# Mutating a nanobody against a DUF1653 protein

The surface this nanobody covers is a patch of β-strands, with neighboring loops and a helix at its edge, where nonpolar and charged side chains lie close together. It belongs to a DUF1653 domain-containing protein from Candidatus Woesebacteria.

Target: MDHSTKKLDQQIAQAIQKVDIGGVYYHYKNSEKFYVVESVGFLEATEEVCVVYRALYDKGIVWVRTLENFIEKIGDTSRFVKVS

Starting nanobody: EVQLVESGGGLVQAGGFLRLSCELRGSISSNGLDAWFRQAPGKEREFVAGMRDGTTFSEFVKGRFTISRDNAKSTVYLQMSSLKPEDTAIYFCARGGLRRRGGFVSTEWYWGRGTQVTVSS

Modelled complex:
Amino acid sequence: MDHSTKKLDQQIAQAIQKVDIGGVYYHYKNSEKFYVVESVGFLEATEEVCVVYRALYDKGIVWVRTLENFIEKIGDTSRFVKVS
Amino acid sequence: EVQLVESGGGLVQAGGFLRLSCELRGSISSNGLDAWFRQAPGKEREFVAGMRDGTTFSEFVKGRFTISRDNAKSTVYLQMSSLKPEDTAIYFCARGGLRRRGGFVSTEWYWGRGTQVTVSS
């Protein structure tokens, strides 16, 4: 597996074209619960790009999903829908 | 150089109202995100309300607290109404900035020192 900084930088650049850092989203199953994307990063073992996001409700738990999973289309909608 | 200064807290009777202010002194590379959190004695800090690009988010204290922003004054507000003793806490404002390092971009939170709100019965 190639850990070169150049390849990783390219993956991050592509990720921020697909997800908005600082953007606010809801999960398609519950449009009343909001999350903010705080950053993107890598799962070290696999070099998969992940989205780090925080709930804007309750205790503000931080969640992580792979980028591919976060942006996945579910029928006519996206798993996470951008509000702003 | 970057400082968030809360004001407007104090002692108020139940059923009353307060408006908290949070002035940004200095400059940040804003991502447009503003929020209020609170922490009661012996409890963890919890989210109260937020906004980004004119859209507000509030799950806690539905209908009683409203966040707003005055860009000309670099100030974010929390309008609190129908206050209850359980709203007693230190209220903290937070503002989101963009942090760029080595091609990576992330949200960096800037926090105020907090302002005490005490609601008596």
């Amino acid at each position: 597996m190639d850990h070169s900084t150049k390849k990783l930088d390219q993956q991050i650049a592509q990720a921020i074209q697909k997800v908005d850092i600082g953007g606010v989203y809801y999960h398609y199953k519950n449009s009343e619960k909001f999350y903010v994307v705080e950053s993107v990063g890598f799962l070290e073992a696999t070099e998969e790009v992940c989205v780090v996001y925080r709930a804007l409700y309750d205790k503000g738990i931080v969640w992580v999903r792979t980028l591919e999973n976060f942006i996945e289309k579910i029928g006519d909608t996206s798993r996470f829908v951008k509000v702003s | 150089e970057v400082q968030l200064v809360e004001s407007g807290g104090g002692l108020v009777q139940a059923g009353g109202f307060l408006r908290l202010s949070c002035e940004l002194r200095g400059s940040i590379s804003s991502n447009g995100l503003d929020a209020w959190f609170r922490q009661a004695p012996g409890k963890e800090r919890e989210f109260v309300a937020g906004m980004r690009d004119g859209t507000t988010f509030s799950e806690f204290v539905k209908g009683r607290f409203t966040i707003s922003r005055d860009n000309a004054k670099s100030t974010v507000y929390l309008q609190m109404s129908s206050l209850k003793p359980e709203d007693t806490a230190i209220y903290f404002c937070a503002r989101g900035g963009l942090r760029r390092r080595g091609g990576f971009v992330s949200t960096e939170w800037y926090w105020g020192r907090g302002t005490q709100v005490t609601v008596s019965s």

Every structure and outcome here comes from a prediction model, not an experiment. Numbering is sequential along each chain, and all mutations are in the nanobody.

## L33I

L33, in CDR1, rests against the target's V36. Isoleucine is predicted to leave the complex about as stable, so leucine stays. I33 touches both V24 and V36 on the target, suggesting that either nonpolar shape suits this spot.

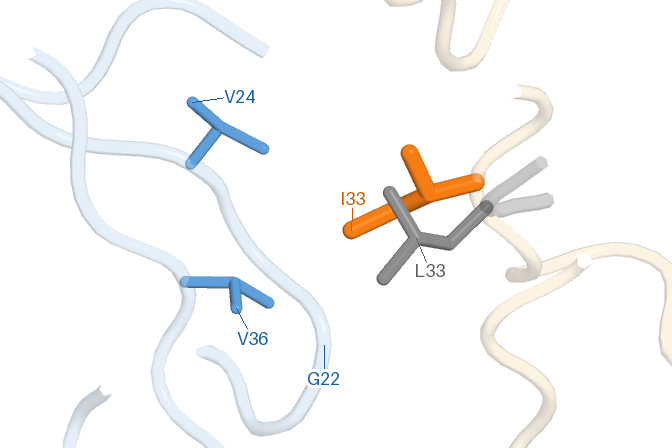
L33I near the target's G22, V24 and V36, with the old side chain gray, the new one orange and target residues blue. Throughout, dashed lines are the polar contacts of just the one model drawn; the text goes by what most predictions agree on, which may be fewer bonds.

## F57Q

In CDR2, F57 lies against the target's V24, F34 and L56. Glutamine is predicted to destabilize the complex severely and is dropped. No reliable pose emerges, plausibly because a polar amide is a poor substitute for a ring on this greasy patch.

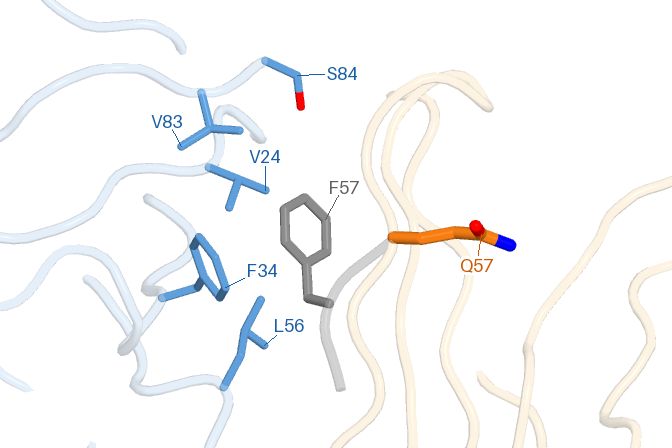
F57Q laid onto the earlier pose, with the target's V24, F34 and L56.

## R52E

R52 of CDR2 forms a salt bridge with the target's D20 and hydrogen bonds with the backbone of G22 and S84. The model predicts strong destabilization for glutamate, so arginine remains. The mutant has no dependable pose, and the reversed charge probably repels D20.

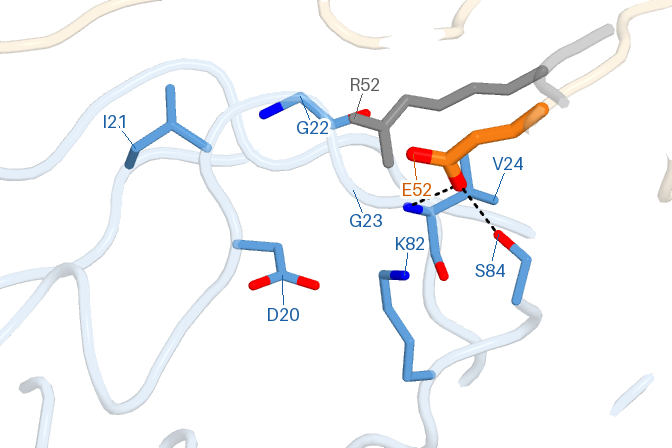
R52E beside the target's D20, G22 and S84.

## G103L

G103, in CDR3, only grazes the target's I12. Leucine is predicted to stabilize the complex, making this the best design so far. L103 reaches the target's D9, likely covering helix surface that glycine leaves bare.

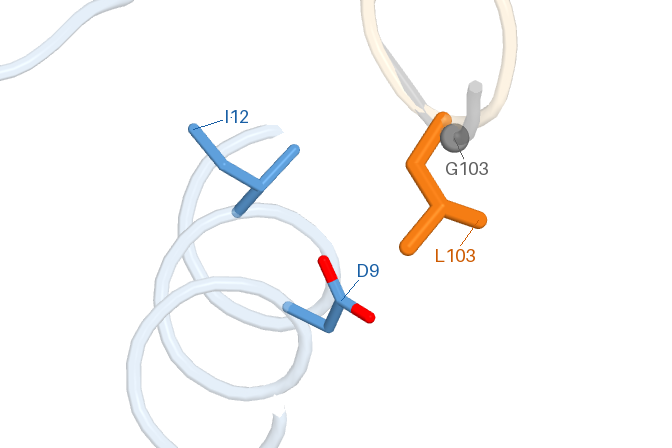
G103L with the target's D9 and I12.

## N31D and D53G

N31 in CDR1 touches the target's G22, while D53 in CDR2 has no lasting contact. The pair is predicted to stabilize the complex, and both are carried forward.

Neither new residue holds a steady contact. Elsewhere, the nanobody's F47 and T56 gain the target's F34 and L33 gains V24, while R52 loses its hydrogen bonds to S84. A subtle reseating may explain the gain, but neither mutation can be credited alone.

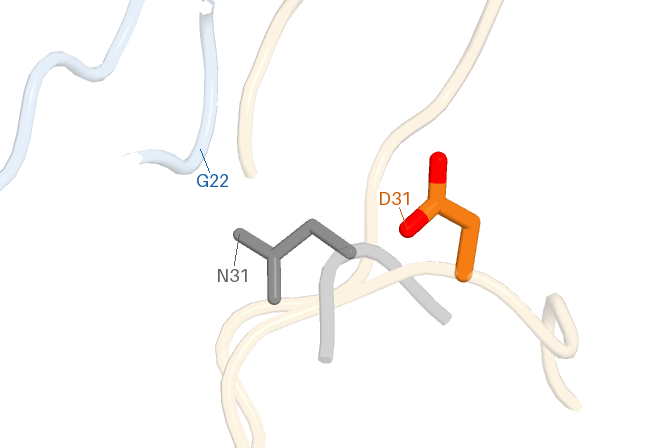
N31D next to the target's G22.

## F57K

By now, F57 only brushes the target's F34. Lysine is predicted to destabilize the complex sharply and is discarded. K57 finds no steady partner, and the nanobody's L33 and T56 lose contacts. As with glutamine, a polar group seems ill-suited here, and the ring may also support its neighbors.

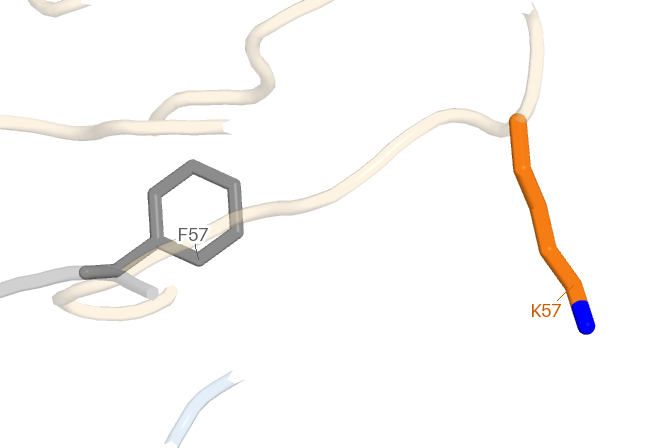
F57K, with the old nanobody laid onto the new pose and no target residue close enough to draw.

## G54V and F104D

G54 in CDR2 skims the target's S84, and F104 in CDR3 leans on its I12. Together, the mutations are predicted to destabilize the complex, so neither is kept. V54 reaches the target's V83, but D104 has no steady contact. Trading a ring for a charge beside isoleucine is a plausible cause, though the valine could contribute.

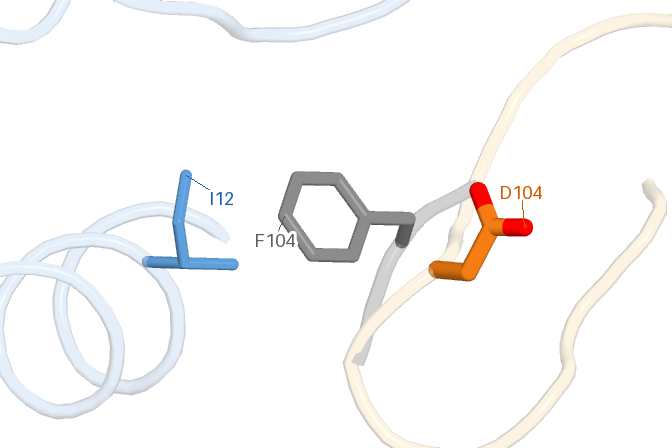
F104D near the target's I12.

## V105F and T107S

In CDR3, V105 sits against the target's I21, and T107 hydrogen bonds to the backbone of its E38. A large predicted destabilization rules this mutant out. The model cannot place it reliably. Phenylalanine may crowd I21, or serine may loosen the loop, but their effects cannot be separated.

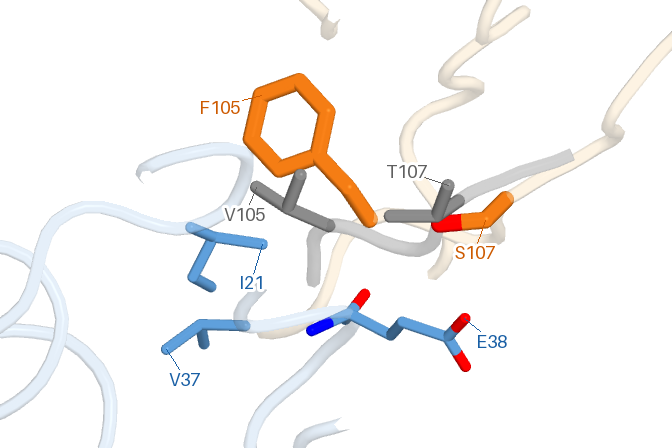
V105F and T107S laid onto the earlier pose, with the target's I21, V37 and E38.

## G96L

G96, another CDR3 glycine, makes no steady contact. With leucine, the complex is predicted to be more stable, and this becomes the best design so far. L96 meets the target's V36, probably filling empty space over that nonpolar side chain.

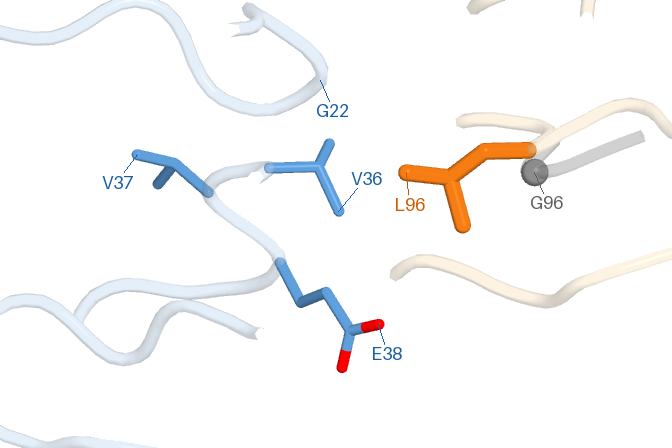
G96L with the target's V36, V37 and E38.

## T107R

T107 rests on the target's E38 and hydrogen bonds to its backbone. Arginine is predicted to destabilize the complex, so threonine stays. Despite their opposite charges, R107 hardly reaches E38, and the hydrogen bond is gone. The long side chain likely fits poorly this close to the strand.

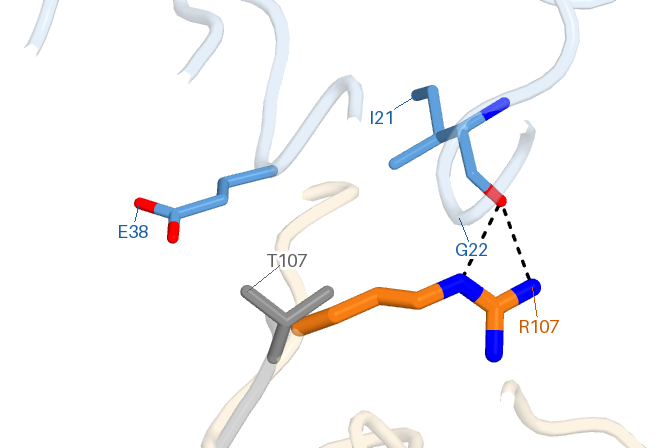
T107R beside the target's I21, G22 and E38.

## T56V

T56, in CDR2, contacts the target's V24, F34 and V83 and hydrogen bonds to S84. Predicted stability is essentially unchanged with valine, which is not adopted. The similarly shaped V56 keeps the nonpolar contacts without the hydrogen bond, so packing appears to matter more than the hydroxyl.

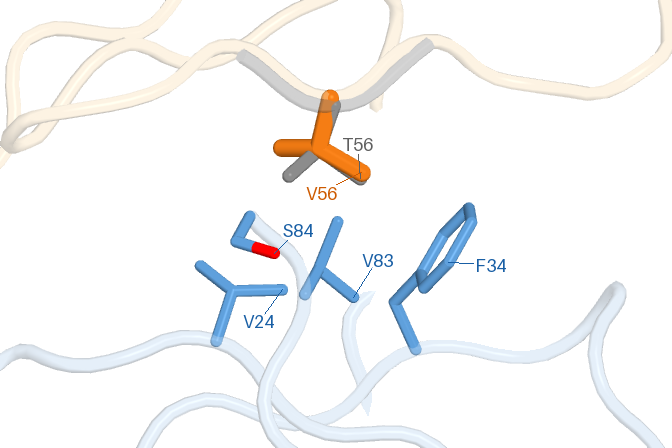
T56V among the target's V24, F34, V83 and S84.

## W109S

W109 of CDR3 donates a hydrogen bond to the target's E38. Serine is predicted to destabilize the complex greatly and is rejected. S109 makes no steady contact, the pose shifts, and the salt bridge from nanobody E44 to target K59 disappears. The bulky indole probably helps set the whole nanobody's orientation.

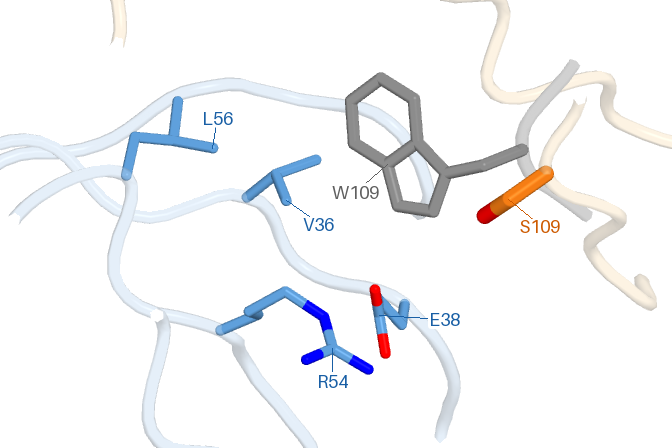
W109S near the target's V36, E38, R54 and L56.

## F57V and W109E

F57 lightly touches the target's F34, and W109 bonds to its E38. The prediction for this double mutant is a much less stable complex, and it is set aside. No trustworthy pose remains. Glutamate may repel E38, but both positions have already proved sensitive, so either lost ring could be responsible.

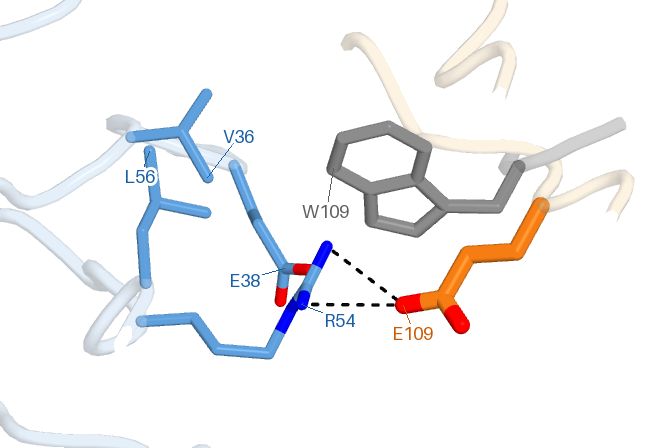
W109E with the target's V36, E38, R54 and L56.

## R52I and L96A

R52 pairs with the target's D20 and bonds to the backbone of I21, while L96 covers the target's V36. These mutations are predicted to destabilize the complex heavily, and both are dropped. The pose moves, with I52 touching the target's V24 and A96 lacking a steady partner. Losing the salt bridge and the leucine packing could each contribute.

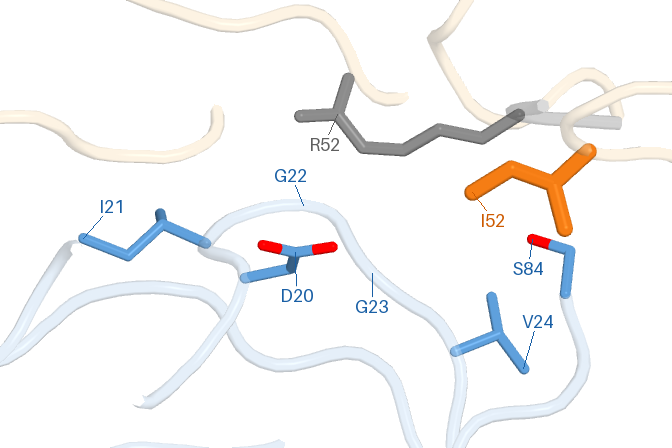
R52I beside the target's D20, I21 and V24.

## T56V and S106T

T56 lies on the target's V24, F34 and V83 and bonds to S84, whereas S106 in CDR3 has no steady contact. The pair makes little predicted difference and is not kept. V56 again preserves the packing, and T106 stays unengaged, consistent with both positions tolerating modest changes.

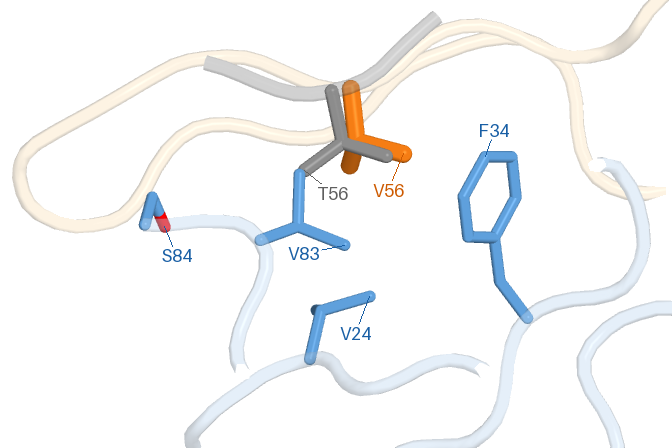
T56V with the target's V24, F34, V83 and S84.

## L103F

L103 now touches D9 and A13 on the target's helix. Phenylalanine is predicted to be roughly neutral, so leucine is retained. F103 contacts the target's A13 and I16 instead, apparently exchanging one stretch of helix for another.

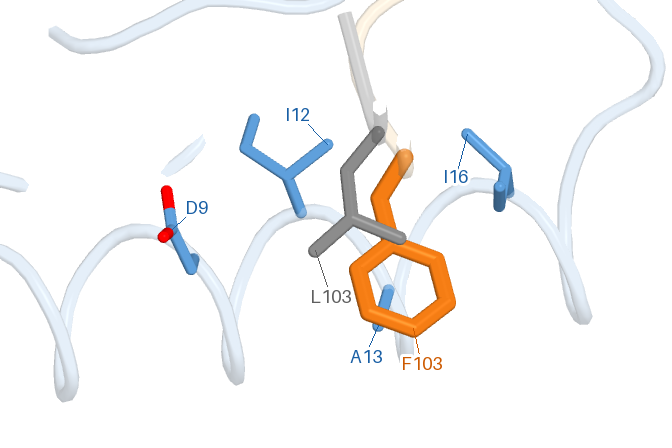
L103F along the target's D9, I12, A13 and I16.

## T107N

T107 packs against the target's E38 and bonds to its backbone. With asparagine, predicted stability holds about level, and the best design so far stands. N107 preserves both interactions, suggesting that a compact polar residue can do what arginine could not.

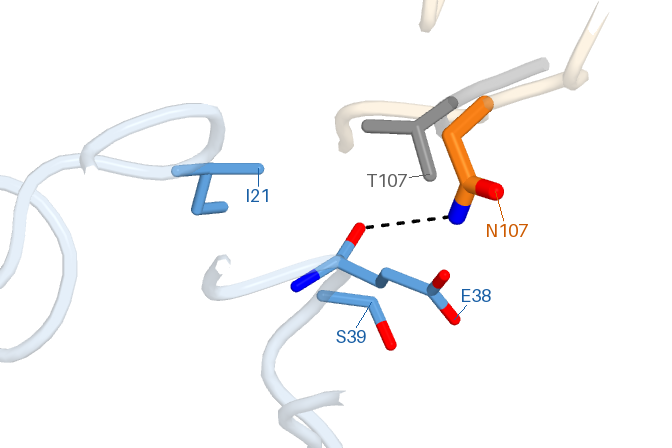
T107N near the target's I21, E38 and S39.

## What this target wants

The best design overall carries N31D, D53G, G96L and G103L. Its complex is predicted to be far more stable than the starting one, with a confidently modelled interface.

Final nanobody: EVQLVESGGGLVQAGGFLRLSCELRGSISSDGLDAWFRQAPGKEREFVAGMRGGTTFSEFVKGRFTISRDNAKSTVYLQMSSLKPEDTAIYFCARLGLRRRGLFVSTEWYWGRGTQVTVSS

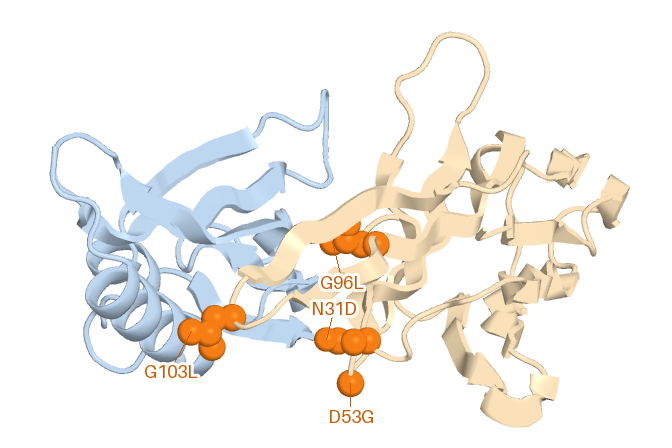
The final complex, with the target pale blue, the nanobody pale orange and side chains that differ from the start as orange spheres.

The predictions favor nonpolar cover for the target's strands: leucine at nanobody position 96 over target V36, leucine or isoleucine at 33, and threonine or valine at 56 against target V24, F34 and V83. For the target's helix, they favor leucine or phenylalanine at 103. The nanobody's framework adds F37 and F47 against target L56, and E44 against target K59, though these were never varied.

Among polar contacts, the model favors nanobody R52 facing target D20, W109 bonded to target E38, and threonine or asparagine at 107 against the E38 backbone. It prefers D31 and G53 as a pair, and keeping F57 despite its slight direct contact.

The predictions argue against glutamate at 52, polar or charged residues at 57, arginine at 107 and a small residue at 109. The nanobody's F104 and V105 also look worth keeping, although they were only changed alongside other positions.